Interviewer: A phenylalanine stands out near the C-terminus of our target, a divergent AAA domain protein from Cecembia lonarensis, or possibly one domain of it. The binder is a 64-residue minibinder.

The target sequence is: MTSESQNIEFKVSWRDEYLKWICGFANANGGKLYIGSDDKGKVIGVDNHKKLLEDLPNKFRDILGVYAEVNLQEEMDNYYLEIIVPRYDVPIFCKR

The starting design is: QKLSKEERRLFMKFMKEYFERQLNRYLSEEDGEDEEEIIEEILEFMFENFRKFYRYFRKKILGQ

Here is the predicted structure of the unmutated complex.
Amino acid sequence: MTSESQNIEFKVSWRDEYLKWICGFANANGGKLYIGSDDKGKVIGVDNHKKLLEDLPNKFRDILGVYAEVNLQEEMDNYYLEIIVPRYDVPIFCKR
Amino acid sequence: QKLSKEERRLFMKFMKEYFERQLNRYLSEEDGEDEEEIIEEILEFMFENFRKFYRYFRKKILGQ
Repeated sequence: MTSESQNIEFKVSWRDEYLKWICGFANANGGKLYIGSDDKGKVIGVDNHKKLLEDLPNKFRDILGVYAEVNLQEEMDNYYLEIIVPRYDVPIFCKR
Repeated sequence: QKLSKEERRLFMKFMKEYFERQLNRYLSEEDGEDEEEIIEEILEFMFENFRKFYRYFRKKILGQ
């Protein structure tokens, strides 16, 4: 996985503060957020991928009203998540 | 192009319903202790993005 543009972000693990990234992508041109990789896109893996796969779609919907895809990915023996955020024409509110 | 009287009423309804949806989401996630703060934040957001809401309403809701 290689870094490409302002529409792609890499994070080592999920943190709820990243809802601001989801909201920013939704309000701009959409984007992808990867969980389980370093800032250069090298896959590290994320241990709680099964829980995140269940929880994150609900969290995006319930807190932001955003319907993002959350895809489980595997590289060698490392699991990571690909979050695909669509662009929204209506502004998306996110509490600071 | 100016909105008709009925279209302005529909716009106000759209904005009211948007506000209520945001508020209800946050009240169900947090207790009422932060109610005044969250109301202020939602209203500020709606004012800051008024033109986007107005354009969305005209294009997507009225089909203009």

How do they meet?

Designer: That residue is the target's Phe93, in a loop running from Asp89 to Arg96, and both binder helices lie against this loop. The structures and binding effects I describe may be plausible, but all are computed and none is measured.

Interviewer: Edits always refer to the binder. Begin with p.Tyr18Phe + p.Glu41Lys. In helix 1, Tyr18 hydrogen-bonds to the target backbone at Pro91 and Phe93. In helix 2, Glu41 rests against the target's Phe93 and hydrogen-bonds to its backbone at Arg96.

Designer: Predicted affinity falls sharply, and no reliable binding pose emerges. Phenylalanine lacks the bonding hydroxyl, and lysine brings positive charge toward the target's basic tail. Either could be responsible.

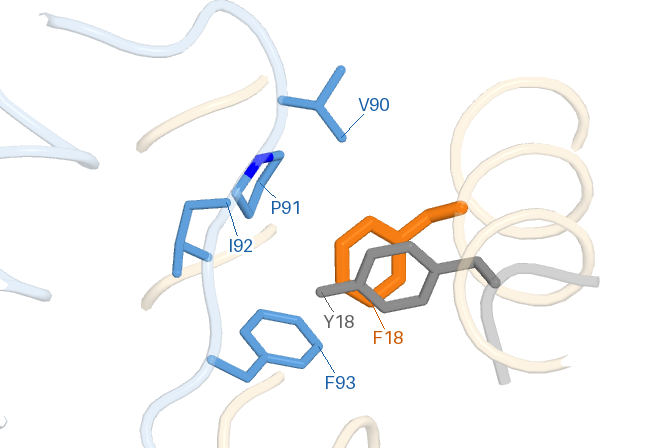
The binder edit p.Tyr18Phe beside target Val90 to Phe93, with the old side chain gray, the new one orange and target residues blue. Here and below, any dashes link polar atoms that lie close in one sampled model; the description keeps to bonds found in a majority of the models.

Interviewer: What about p.Tyr18Phe + p.Phe45Trp? Tyr18 makes those backbone bonds, while Phe45, in helix 2, covers the target's Pro91, Ile92 and Phe93.

Designer: Again predicted affinity falls far below the start, with the binder's placement uncertain. The missing hydroxyl is a shared suspect, but the larger tryptophan may also crowd the loop.

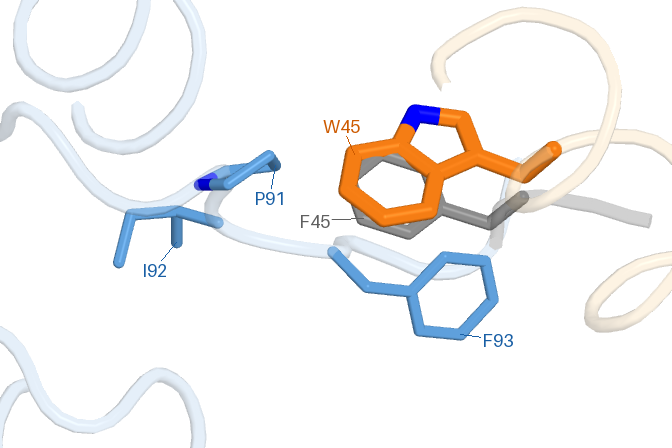
The edit p.Phe45Trp with target Pro91, Ile92 and Phe93.

Interviewer: Farther along helix 2, consider p.Lys52Ile + p.Tyr56Arg. Lys52 touches the target's Pro91, and Tyr56 lies against its Asp89 and Val90.

Designer: There is a large fall in predicted affinity. Both new side chains keep those contacts, and Arg56 adds a salt bridge to Asp89. The binder's Tyr18 also reaches target Val90, and its Arg25 reaches target Asp62 and Ile63. However, binder Lys60 loses its own bridge to Asp89, and binder Asn49 leaves Pro91. One bridge seems merely to replace another, at the cost of an aromatic ring, though the two edits aren't separated.

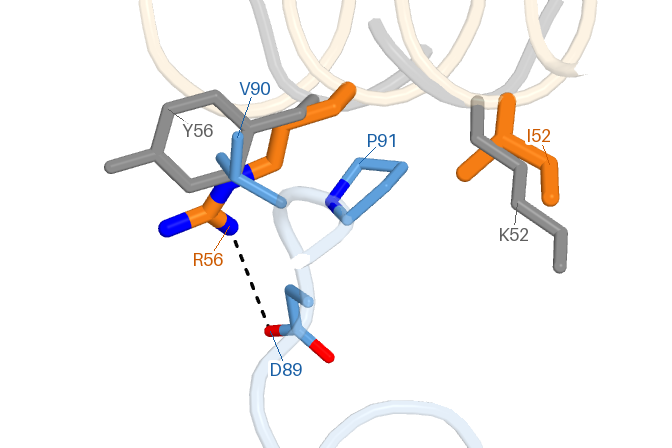
The edits p.Lys52Ile + p.Tyr56Arg with target Asp89, Val90 and Pro91.

Interviewer: And p.Phe53Trp alone? This helix 2 ring sits against the target's Val90 and Pro91.

Designer: Predicted affinity falls steeply. There is no dependable pose to inspect, but the space beside those small nonpolar residues may not accept a double ring.

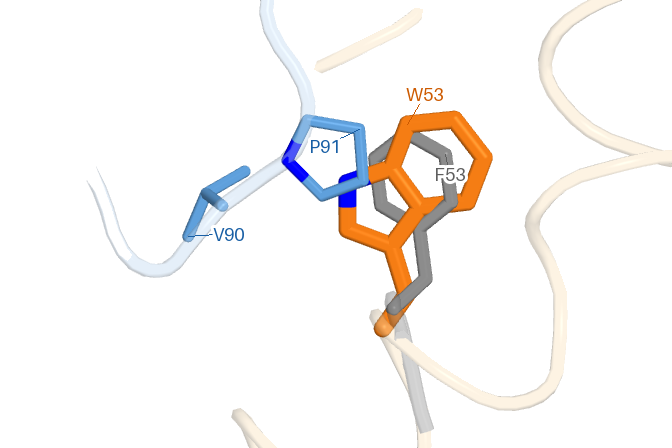
The edit p.Phe53Trp with target Val90 and Pro91.

Interviewer: How does p.Phe45Val fare, replacing the ring that spans the target's Pro91 to Phe93?

Designer: Predicted affinity falls a long way, and the binder can't be placed with confidence. Valine is probably too short to cover that stretch, and its branched shape is less suited to a helix.

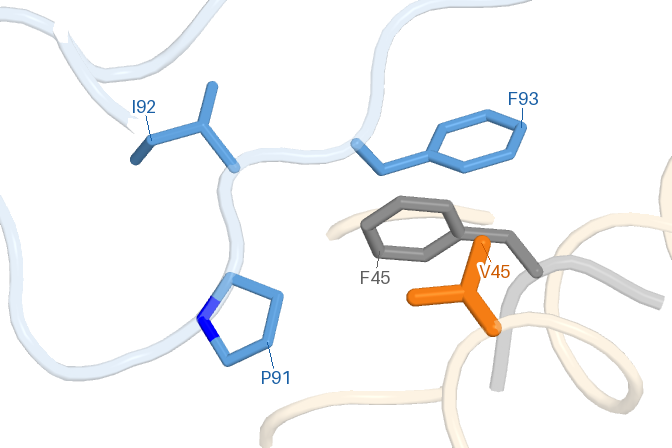
The edit p.Phe45Val with target Pro91, Ile92 and Phe93.

Interviewer: Then p.Phe45Met, a flexible nonpolar chain in place of the same ring?

Designer: Here too the fall in predicted affinity is large. Met45 holds only the target's Phe93. Binder Tyr18 gains contact with target Val90 but loses its bond to the Phe93 backbone, and binder Lys60 loses its bridge to target Asp89. This suggests that the flat ring helps hold neighbouring contacts in position.

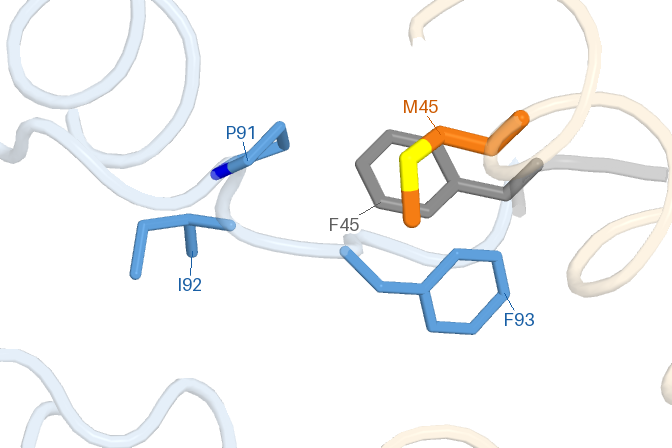
The edit p.Phe45Met with target Pro91, Ile92 and Phe93.

Interviewer: Next is p.Glu29Ala + p.Phe53Ile. Glu29, in helix 1, just grazes the target's Ile63, while Phe53 meets its Val90 and Pro91.

Designer: Predicted affinity falls heavily, leaving no trustworthy pose. I suspect isoleucine can't reproduce the ring's broad contact, but this design doesn't isolate that edit.

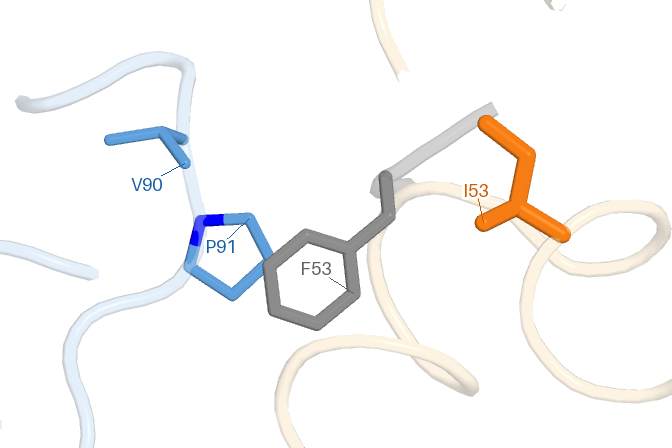
The edit p.Phe53Ile, laid onto the earlier design's pose, with target Val90 and Pro91.

Interviewer: What happens with p.Phe14Ile + p.Lys52Gln? Phe14, in helix 1, only brushes the target's Val90, and Lys52 leans on its Pro91.

Designer: Predicted affinity falls greatly, and the pose is unresolved. Such modest contacts don't explain it. Phe14 might support the binder's own fold, but that is a guess.

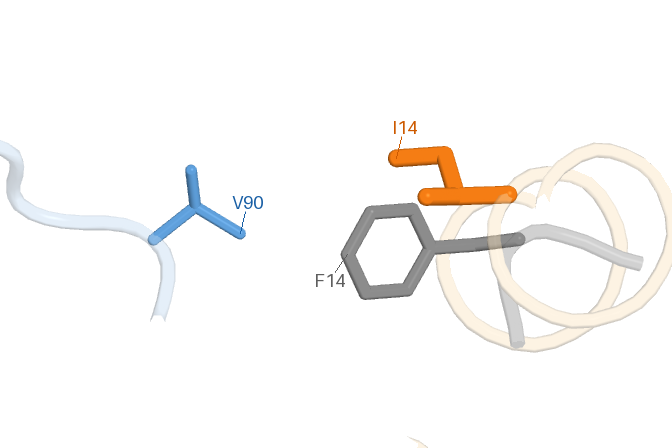
The edit p.Phe14Ile, laid onto the earlier design's pose, with target Val90.

Interviewer: Take p.Arg25Asn. From helix 1, Arg25 skims a second target patch, Arg61 to Gly65, at the end of a helix.

Designer: Predicted affinity is essentially unchanged. Asn25 hydrogen-bonds to the target backbone at Asp62, while binder Ile38 loses contact with target Lys95. Gain and loss may cancel, and the edit isn't kept.

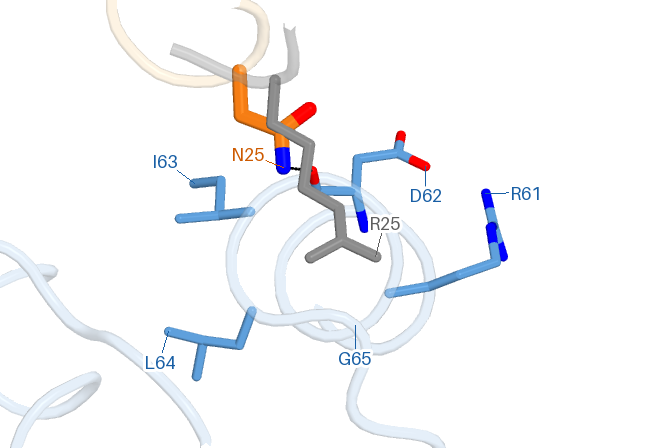
The edit p.Arg25Asn with target Arg61 to Gly65.

Interviewer: And p.Arg25Tyr, replacing that same loosely engaged arginine?

Designer: Predicted affinity falls, though less drastically than in the earlier losses. Tyr25 does lie against the target's Ile63, so the contacts don't account for it. Perhaps the bulky ring fits awkwardly.

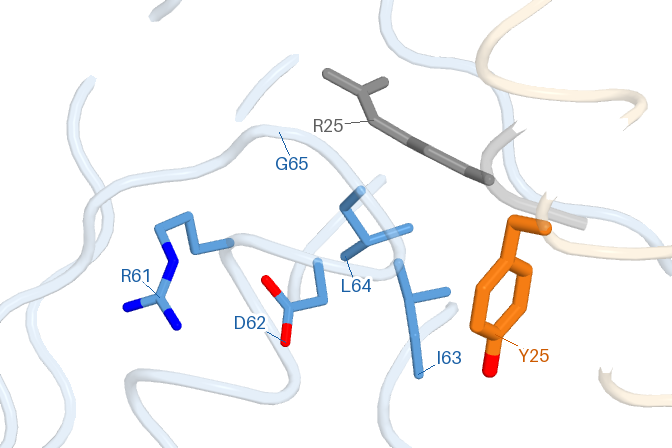
The edit p.Arg25Tyr with target Arg61 to Gly65.

Interviewer: With p.Phe45Tyr, the ring over the target's Pro91, Ile92 and Phe93 gains a hydroxyl. What follows?

Designer: A steep fall in predicted affinity. Tyr45 keeps those contacts and even hydrogen-bonds to the Ile92 backbone, yet binder Asn49 loses target Pro91, and binder Phe53 loses target Val90. Making room for the hydroxyl probably disturbs nearby packing by more than the new bond repays.

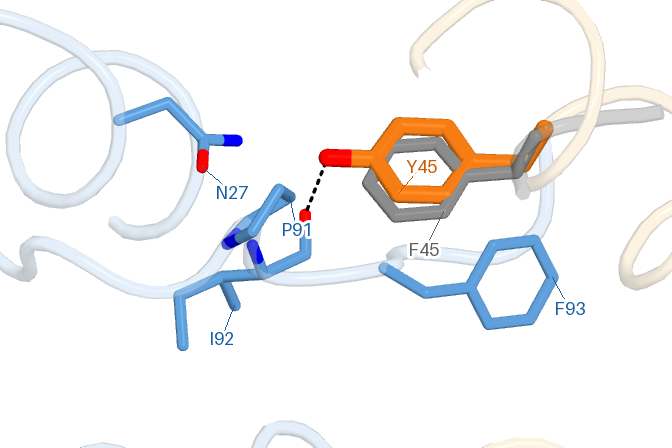
The edit p.Phe45Tyr with target Asn27, Pro91, Ile92 and Phe93.

Interviewer: What of p.Tyr18Ala, at the residue bonded to the target backbone at Pro91 and Phe93?

Designer: Predicted affinity falls sharply, with no convincing pose. Alanine removes both ring and hydroxyl, so the tyrosine appears important in its own right, although this doesn't tell us which part matters more.

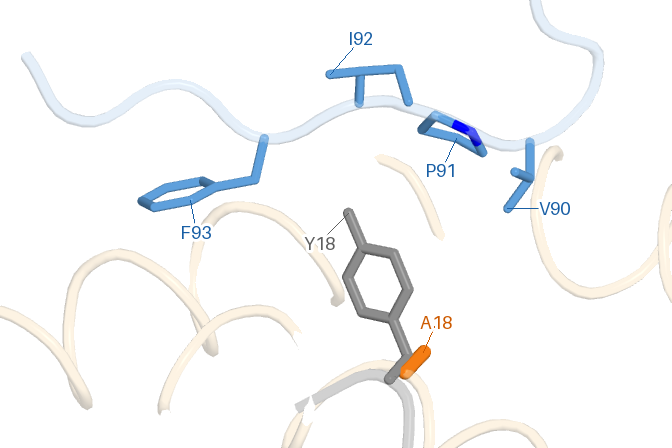
The edit p.Tyr18Ala with target Val90 to Phe93.

Interviewer: Now p.Gln22Met + p.Ile42Ala. Gln22 in helix 1 and Ile42 in helix 2 both press against the target's Phe93.

Designer: Predicted affinity falls by a wide margin, and the binder's position is unclear. Changing both may dismantle the pocket around Phe93, though I can't divide the blame. The starting sequence is still the best design so far.

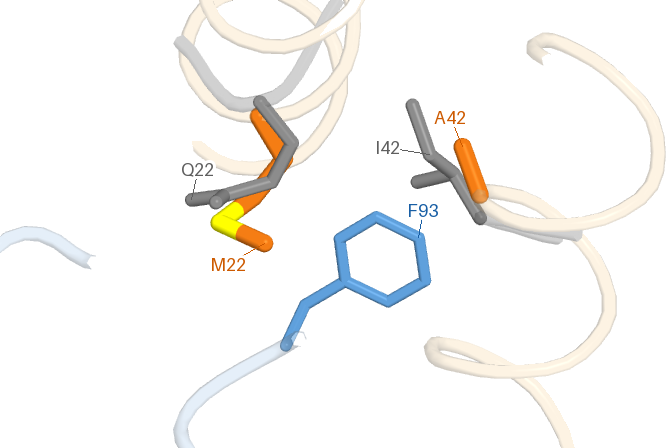
The edits p.Gln22Met + p.Ile42Ala, laid onto the earlier design's pose, with target Phe93.

Interviewer: How about p.Arg25Ile, where arginine makes only glancing contact with the target's Arg61 to Gly65?

Designer: Predicted affinity rises, making this the best design so far. Ile25 settles against the target's Ile63, and binder Glu33 gains a salt bridge to target Lys95. Tyrosine reaches Ile63 too, so the advantage probably lies in isoleucine's compact nonpolar shape. The edit is carried forward.

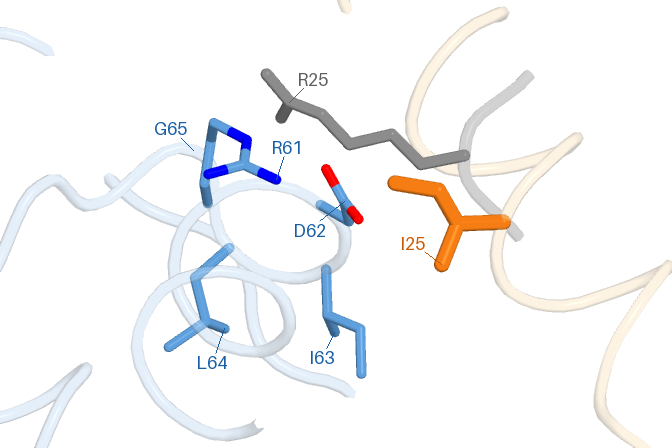
The edit p.Arg25Ile with target Arg61 to Gly65.

Interviewer: On that design comes p.Ile25Met + p.Tyr26Arg. Ile25 contacts the target's Ile63. Its neighbour Tyr26 lies against target Phe93 and Lys95, and hydrogen-bonds to the Lys95 backbone.

Designer: Against the best design so far, predicted affinity falls severely, and no pose is reliable. Arginine takes a ring away from Phe93 and puts positive charge near Lys95. That is a plausible cause, but methionine may contribute.

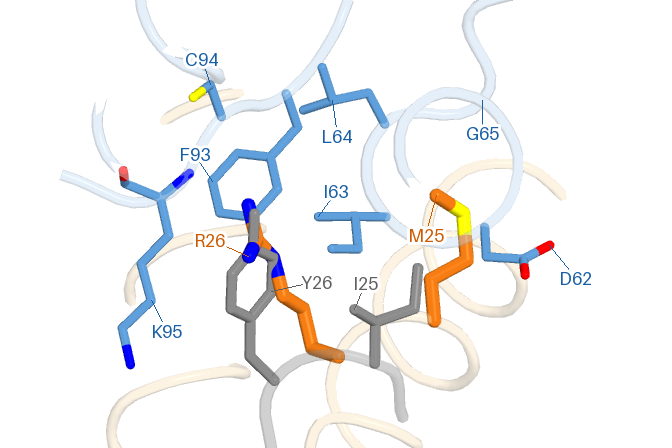
The edits p.Ile25Met + p.Tyr26Arg with target Asp62 to Gly65 and Phe93 to Lys95.

Interviewer: And p.Glu29Ala + p.Lys60His? Glu29 hardly reaches the target's Ile63, while Lys60, in helix 2, forms a salt bridge with its Asp89.

Designer: This brings a rise in predicted affinity, so both edits join the best design so far. Ala29 has no lasting target contact, and His60 hydrogen-bonds to Asp89. Elsewhere, binder Arg21 gains a hydrogen bond to the target backbone at Arg61, and binder Glu41 gains a salt bridge to target Lys95. Alanine may steady helix 1 while histidine preserves a polar link, but neither can be credited alone.

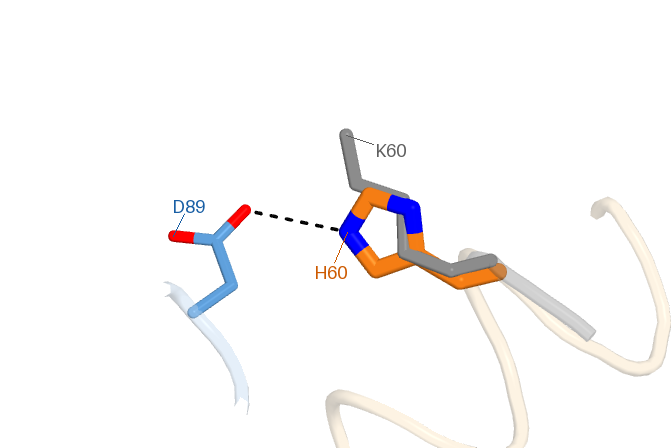
The edit p.Lys60His with target Asp89.

Interviewer: Consider p.Ser4Thr + p.Lys52Arg. Ser4 sits in a binder loop with no regular target contact, and Lys52 rests on the target's Pro91.

Designer: Predicted affinity stays about level, so neither edit is kept. Thr4 remains unengaged. Arg52 retains Pro91 and adds hydrogen bonds to the target's Asn27 and its Tyr88 backbone. Those bonds may do little more than replace bonds to water.

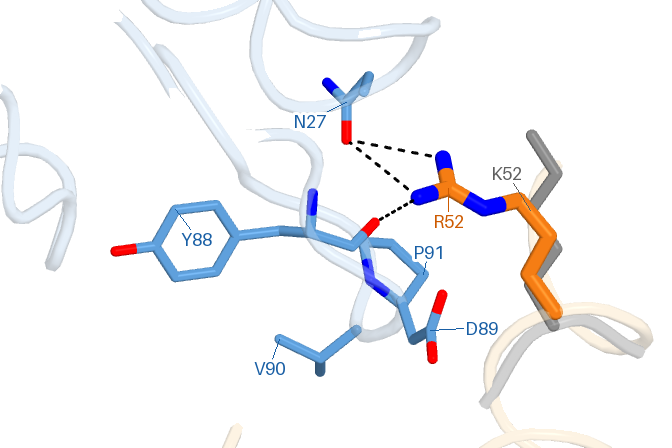
The edit p.Lys52Arg with target Asn27 and Tyr88 to Pro91.

Interviewer: Which design is best overall?

Designer: The one carrying p.Arg25Ile + p.Glu29Ala + p.Lys60His. Its predicted affinity is far above the start, and its interface is modelled with confidence.

Its sequence is: QKLSKEERRLFMKFMKEYFERQLNIYLSAEDGEDEEEIIEEILEFMFENFRKFYRYFRKHILGQ

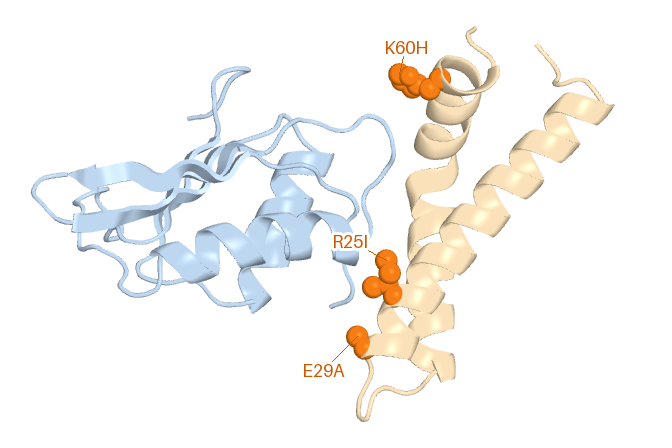
The whole final complex, with the target pale blue, the binder pale orange and side chains that differ from the start as orange spheres.

Interviewer: So what does this target want from a binder?

Designer: The predictions favor a closely fitted, largely aromatic surface along the target's Asp89 to Arg96 loop. On the binder, that means tyrosine at 18 to bond with the backbone, and phenylalanine at 45 and 53 to cover the nonpolar stretch. The binder's Gln22, Tyr26, Glu41 and Ile42 surround target Phe93, and its Lys52 and Tyr56 line the start of the loop, although the evidence for keeping these comes from paired edits.

At the edges, the predictions favor compact, nonpolar isoleucine at binder position 25, facing target Ile63. They also favor alanine at 29 together with histidine at 60, which bonds to target Asp89. They argue against stripping the binder's Tyr18, resizing its rings at 45 or 53 (even by a hydroxyl at 45), and trading close packing for an extra hydrogen bond or salt bridge.